# Fitting a nanobody to an acid-rimmed patch on reactive intermediate/imine deaminase

This site on reactive intermediate/imine deaminase posed a mixed chemical problem. Valines and a phenylalanine lay among carboxylates and lysines, so a binder had to cover nonpolar surface without stranding charges away from water.

Target sequence: MKKAVIRTEKGFLSPSPLSQAVRAGGLIFISGQVPVDSKTRQVVSEEFAVQTRFVLESLKGIMDAAGGSLSQIVKTTVFLTDMSRFEEMNQIYREYFPEEPPARTCIGVKELPRKSQVEMEAIALE

Starting nanobody: QVQLVESGGGLVQVGGSLRLSCVVSGSNFADSFLGWYRQAPGKRREMVADIIASGMKLYAGSVKGRFTISRDNAKKTSYLQMNNVKPEDTGVYYCRLFDGESYWGQGTQVTVSS

Here is the predicted structure of the unmutated complex.
Amino acid sequence: MKKAVIRTEKGFLSPSPLSQAVRAGGLIFISGQVPVDSKTRQVVSEEFAVQTRFVLESLKGIMDAAGGSLSQIVKTTVFLTDMSRFEEMNQIYREYFPEEPPARTCIGVKELPRKSQVEMEAIALE
Amino acid sequence: QVQLVESGGGLVQVGGSLRLSCVVSGSNFADSFLGWYRQAPGKRREMVADIIASGMKLYAGSVKGRFTISRDNAKKTSYLQMNNVKPEDTGVYYCRLFDGESYWGQGTQVTVSS
């Protein structure tokens, strides 16, 4: 079984030892996208809504680079540092997954990289 | 020390266009993230558009395809081009700079008339 790395400036480019996304076994595995600008390495905003849109646009950008679309995502995992923001996240999230949304886990966590308020990872079909 | 001065607000007819400008002083503009937010009567201030230092642009769903944010680092200026405006675009528009902290302008009124 071989893997193929996917890399695009349309998503978060981490300096850490990880691939932005990996294509293997008929699936695409997308590393957790954080609302951090790759150039300045700072969170893009203190506003939760802006951070959430950034993360979702990053997932979209990675799927575009893979030659697919968001409709091929079958699983997301959403990490929030403040679960009281769950419904606000949902309102933005449904703009990106309006029909037949992927399976989802959403959990509250103590902390995310660079004090991000949200992070999302995904698994997609090729 | 950081100062943001908005201009370009006013009365605009439905379907018309308007361009907002925000001149920033006292900051490292090129490494800052710039945004436009608006507050309609009786509503909370909401994000309209953001452009981050790398140039990626983000838009509220309600304005995507109609508004364009841009920046001119040499002039330390942020722009919001508002096209095909609708009555719901009426509100006070605030320029925002973020460099780890948020800095706000005083706002400029946009009124969309039918």

All structures were computed, and outcomes came from comparing predicted interfaces rather than from measurement. Numbering is sequential along each chain, with no antibody scheme.

Initially, the nanobody's CDR1 and CDR3 met the target's D37–E47 loop, while CDR2 bridged that loop and the helix bearing F54. Each trial mutated the reference, meaning the best design so far.

## Trial 1: L58Q and F98E

L58Q in CDR2 and F98E in CDR3 made a far poorer predicted binder. The leucine had covered target F54 and E57, and the phenylalanine had lain along target V43–E46. The variant could not be placed reliably, perhaps because it shed nonpolar surface and brought a carboxylate toward target E46.

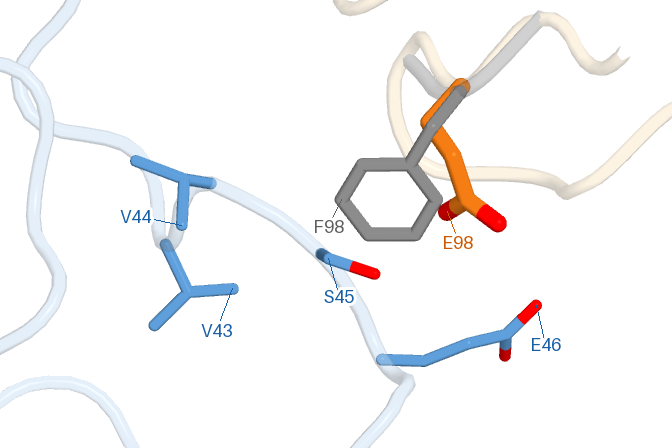
F98E overlaid on the earlier pose beside target V43–E46, with the old side chain gray, the new one orange and target residues blue. Only one of the repeated predictions is pictured each time, with dashes for its possible hydrogen bonds; the text follows the consensus of the predictions, so the two can differ.

## Trial 2: D31R and F33D

The CDR1 mutations D31R and F33D brought a large predicted loss. Binder D31 had only grazed target T40, whereas F33 had rested against target D37, Q42 and V44. No dependable pose emerged; an aspartate facing target D37 would plausibly be repelled.

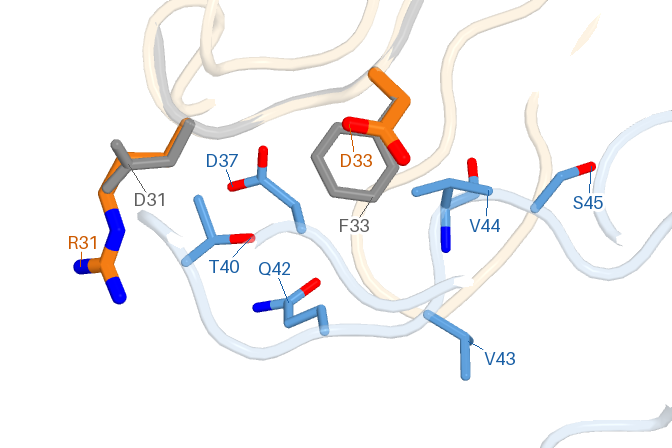
D31R and F33D overlaid on the earlier pose near target D37, T40 and V44.

## Trial 3: F33Y and F98Y

Adding two hydroxyls through F33Y and F98Y gave a poorer predicted binder. Y33 hydrogen-bonded to target T40 and kept V44 but left D37 and Q42, while Y98 retained only target V44 and S45. Binder S54 also lost a hydrogen bond to target D37, so the new bond apparently did not repay the disruption.

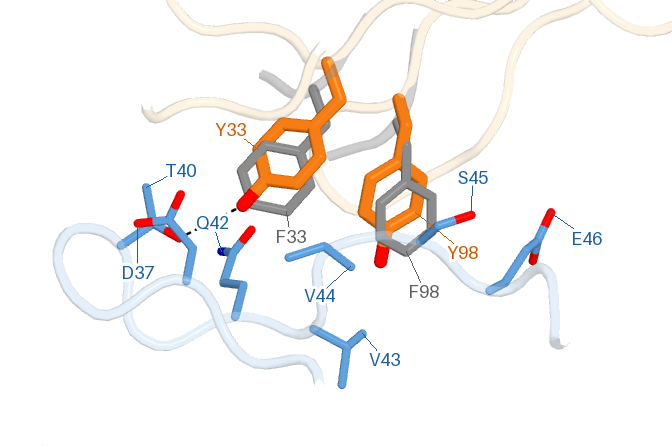
F33Y and F98Y with target D37, T40 and Q42–E46.

## Trial 4: F33Y and L58F

Pairing F33Y with L58F underperformed badly in silico. Both side chains grew, one where the binder had met target D37 and V44, the other against the target helix. Crowding was possible, but without a trustworthy pose neither mutation could be singled out.

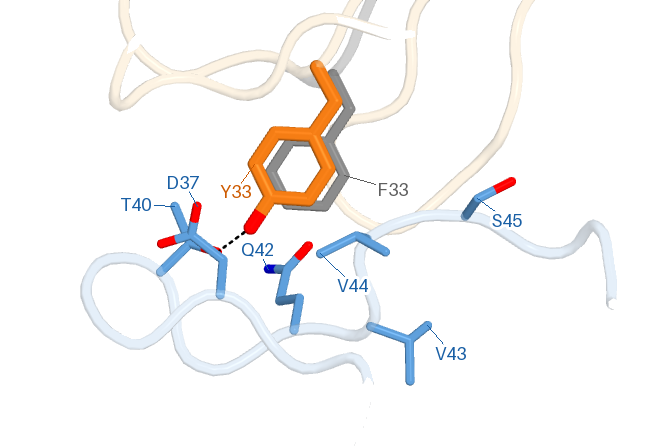
F33Y near target D37, T40, Q42 and V44.

## Trial 5: F33W and S102H

A large predicted loss followed F33W and S102H. Binder S102, in CDR3, had hydrogen-bonded to target E46. Histidine may have broken that bond, and the indole may have been too bulky beside target V44, though the variant's placement was uncertain.

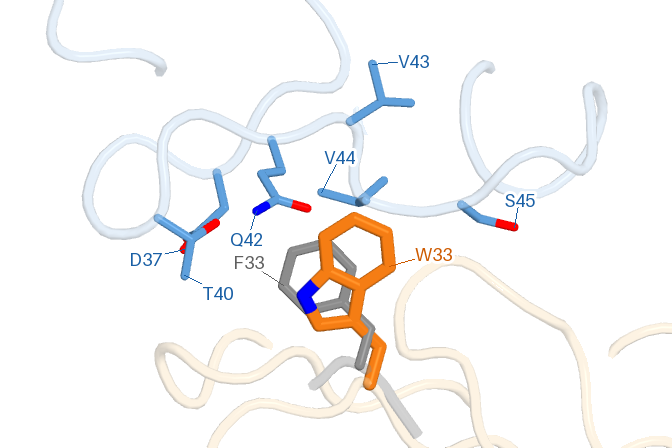
F33W beside target D37, Q42 and V44.

## Trial 6: M56R and D99N

M56R in CDR2 and D99N in CDR3 produced a predicted gain, and both entered the reference. Methionine had leaned on target F54 and E57. Arginine kept F54 and reached target K10 and S58, hydrogen-bonding to the former's backbone and to the latter. Binder position 99 merely brushed target Q42 before and after. The contacts pointed to arginine, although removing a negative charge near an acidic surface could also have helped.

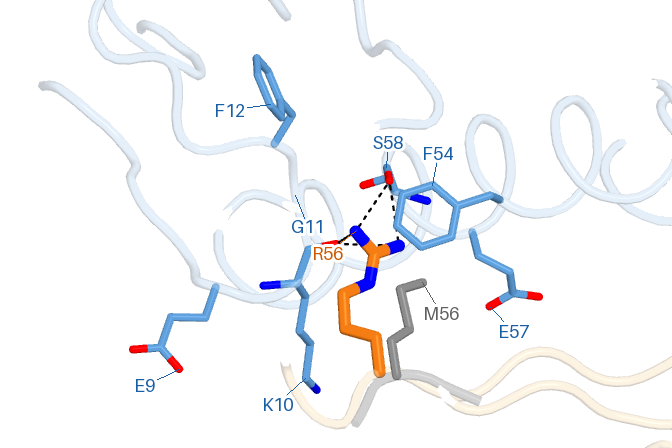
M56R among target K10, F54, E57 and S58.

## Trial 7: D31I and F33L

With D31I and F33L, the nanobody was a much poorer predicted binder. In the current reference, D31 formed a salt bridge with target K39, which isoleucine could not replace. L33 held target V44 but lost D37 and Q42. Target D37 gained a hydrogen bond from the binder's A53 backbone while losing one from S54.

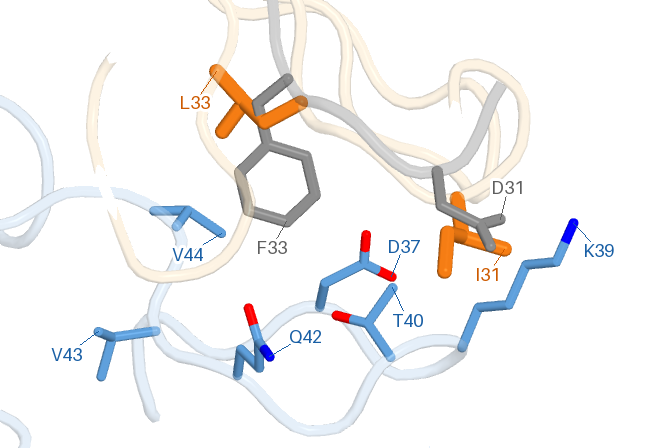
D31I and F33L near target D37, K39, T40 and V44.

## Trial 8: F33H and I52T

F33H with the CDR2 mutation I52T outperformed the reference in silico, and both were carried forward. Threonine preserved isoleucine's contacts with target V44 and F54 while turning simple contact with D37 into a hydrogen bond. Histidine stayed against target D37 and V44, and the binder's A30 backbone gained a bond to target K39. Together, the pair probably gave the target's carboxylate more suitable polar neighbours.

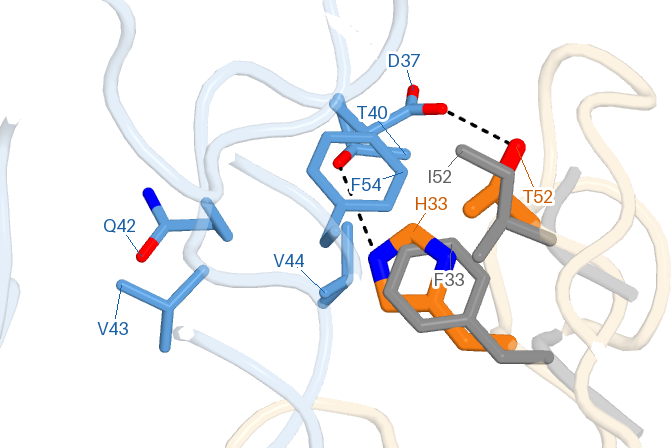
F33H and I52T around target D37, V44 and F54.

## Trial 9: F98Y

F98Y alone left predicted binding essentially unchanged and was not kept. Tyrosine covered the same target stretch, V43–E46, although binder L58 lost contact with target R53. The ring seemed to do the work, with no net benefit from the hydroxyl.

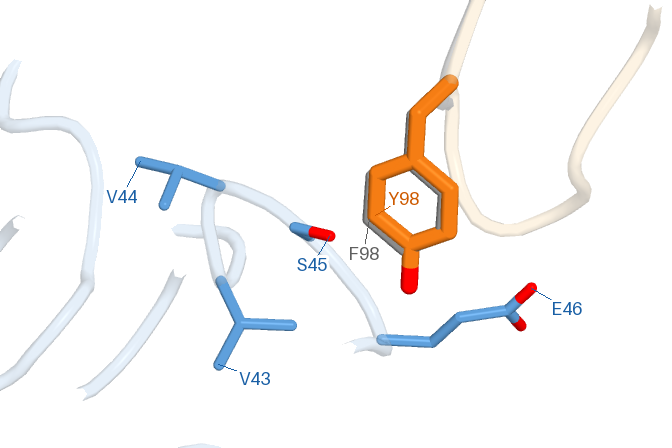
F98Y along target V43–E46.

## Trial 10: S102I

S102I by itself caused a large predicted loss. Isoleucine still touched target E46 but could not reproduce serine's hydrogen bond. Setting hydrocarbon against a carboxylate probably cost solvation and returned little.

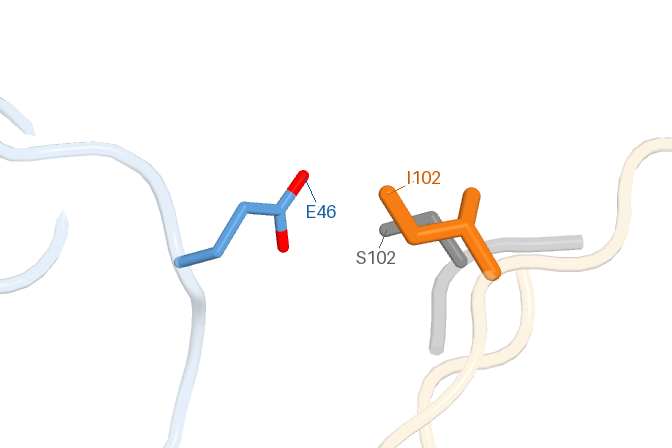
S102I beside target E46.

## Trial 11: T52R and F98V

T52R and F98V underperformed severely in silico, leaving no reliable pose. Arginine might have complemented target D37 in charge, but was probably too long for threonine's place beside target V44 and F54. Valine offered much less surface for target V43–E46.

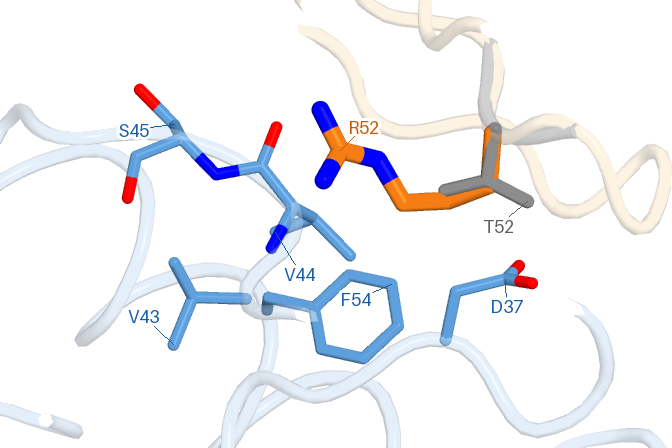
T52R overlaid on the earlier pose near target D37, V44 and F54.

## Trial 12: R96S and F98I

The CDR3 pair R96S and F98I yielded a far poorer predicted binder with no convincing placement. Binder R96 had only skimmed target V44 and S45 in this reference, which cast suspicion on losing the ring at 98. However, arginine's charge might also have mattered near the acidic loop.

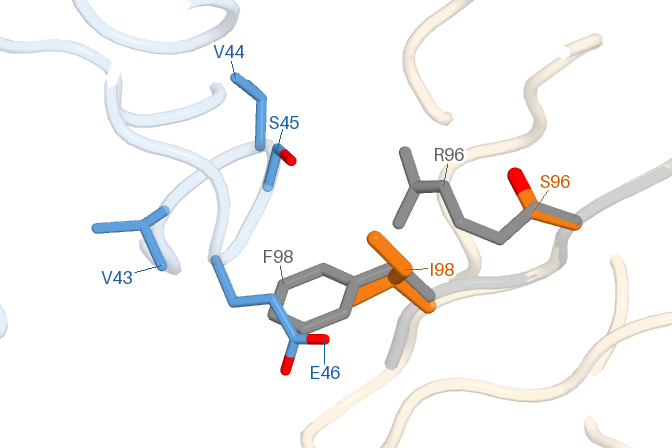
R96S and F98I overlaid on the earlier pose along target V43–E46.

## Trial 13: S54N and Y59R

In CDR2, S54N and Y59R led to a predicted loss. Serine had hydrogen-bonded twice to target D37; asparagine kept only the backbone bond and leaned on target K39. Binder position 59 remained marginal to target R53, while binder L58 lost R53 and K64 lost its salt bridge to target E57.

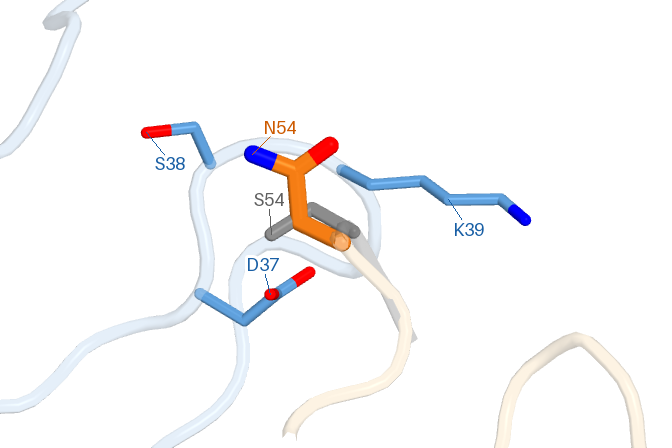
S54N beside target D37, S38 and K39.

## Trial 14: S54N and F98T

Combining S54N with F98T gave a much poorer predicted binder. Its pose was unresolved, but it lacked both the serine hydroxyl that had engaged target D37 and the ring that had spanned target V43–E46.

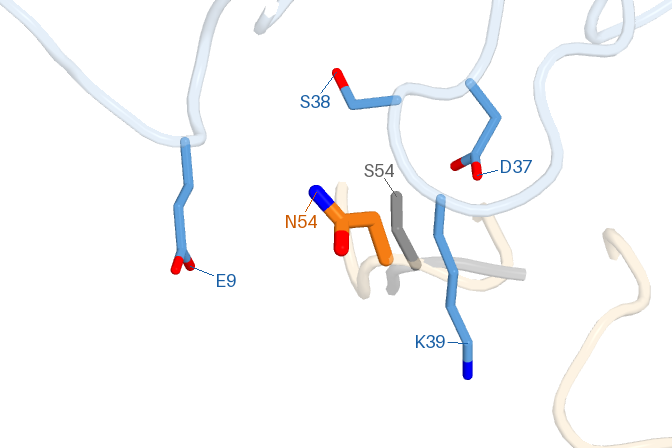
S54N with target E9 and D37–K39.

## Trial 15: L58F and F98I

L58F and F98I fell far below the reference in silico. Leucine had fitted against target R53, F54 and E57. Adding a ring there apparently could not offset removing one from CDR3, and may itself have hurt; no credible pose was available to decide.

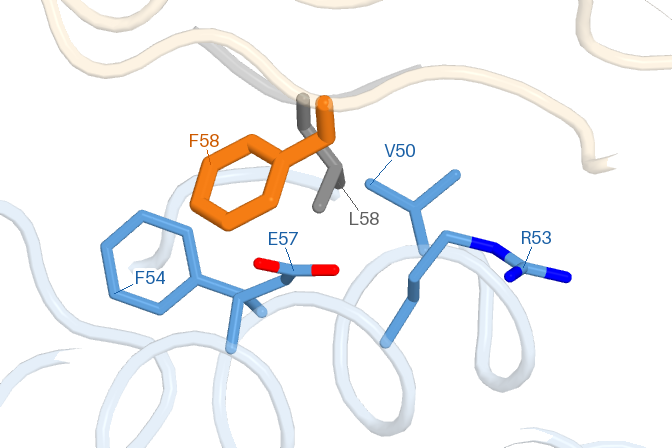
L58F near target V50, R53, F54 and E57.

## Trial 16: D50I

D50I in CDR2 made a better predicted binder and became the reference. Aspartate had scarcely reached the target's V50, whereas isoleucine settled against it, a likely better match for nonpolar surface. Binder Y37 gained a hydrogen bond to target E47, and binder R96 gained one to target S45 plus a salt bridge to E47. Binder F98 gave up target E46.

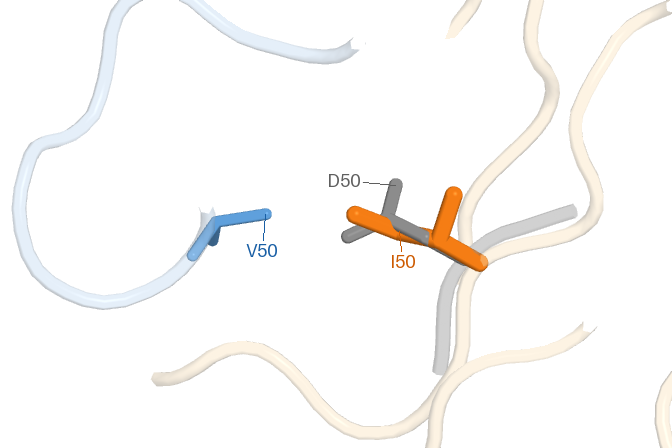
D50I beside target V50.

## Trial 17: S54K and Y59Q

S54K and Y59Q resulted in a large predicted loss and an uncertain pose. Binder Y59 had hardly touched target R53, so losing serine's compact grip on target D37 seemed the likelier cause, despite lysine's complementary charge.

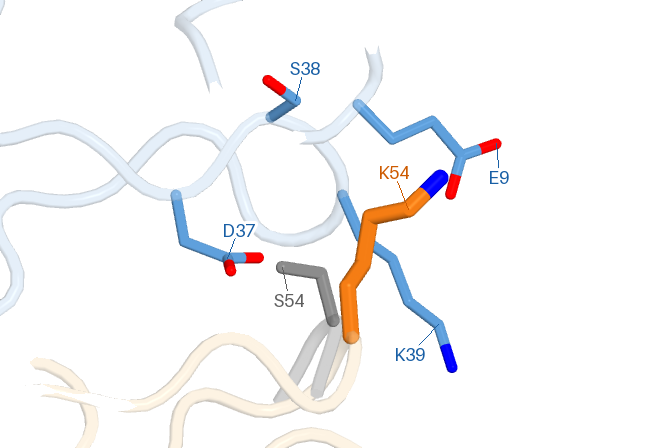
S54K near target E9 and D37–K39.

## What the predictions favored

The best design carried F33H, D50I, I52T, M56R and D99N. It was a far better predicted binder than the start, with a confidently modelled interface.

Final nanobody: QVQLVESGGGLVQVGGSLRLSCVVSGSNFADSHLGWYRQAPGKRREMVAIITASGRKLYAGSVKGRFTISRDNAKKTSYLQMNNVKPEDTGVYYCRLFNGESYWGQGTQVTVSS

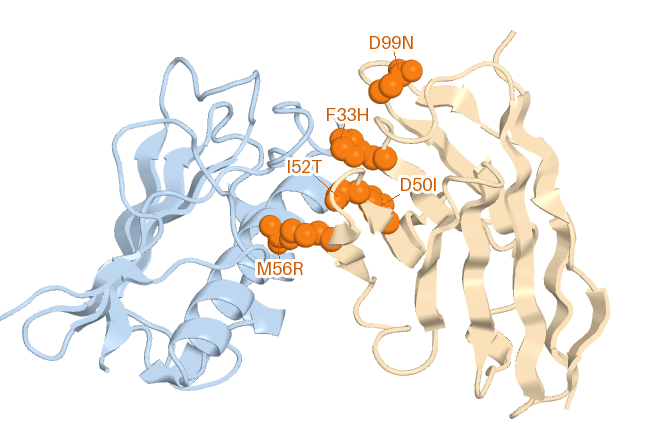
The whole complex, with the target pale blue, the binder pale orange and side chains differing from the start as orange spheres.

The predictions favored nonpolar cover for nonpolar target surface: binder I50 on V50, binder L58 on F54, and phenylalanine or tyrosine at binder 98 along V43–S45. Around target D37 they favored compact polar groups, namely binder S54 and the H33 and T52 pair. Binder R56 suited the reach across target F54 to K10 and S58. The charged rim was met by binder Y37, R96 and S102 at target S45–E47, binder D31 at target K39, and binder K64 at target E57.

The clearest thing to avoid was trading the binder's hydroxyl at 102 for hydrocarbon. Nonaromatic residues at 98, longer side chains at 54, arginine at 52, glutamine or phenylalanine at 58, and aspartate, leucine, tyrosine or tryptophan at 33 also accompanied predicted losses, though always alongside a second mutation.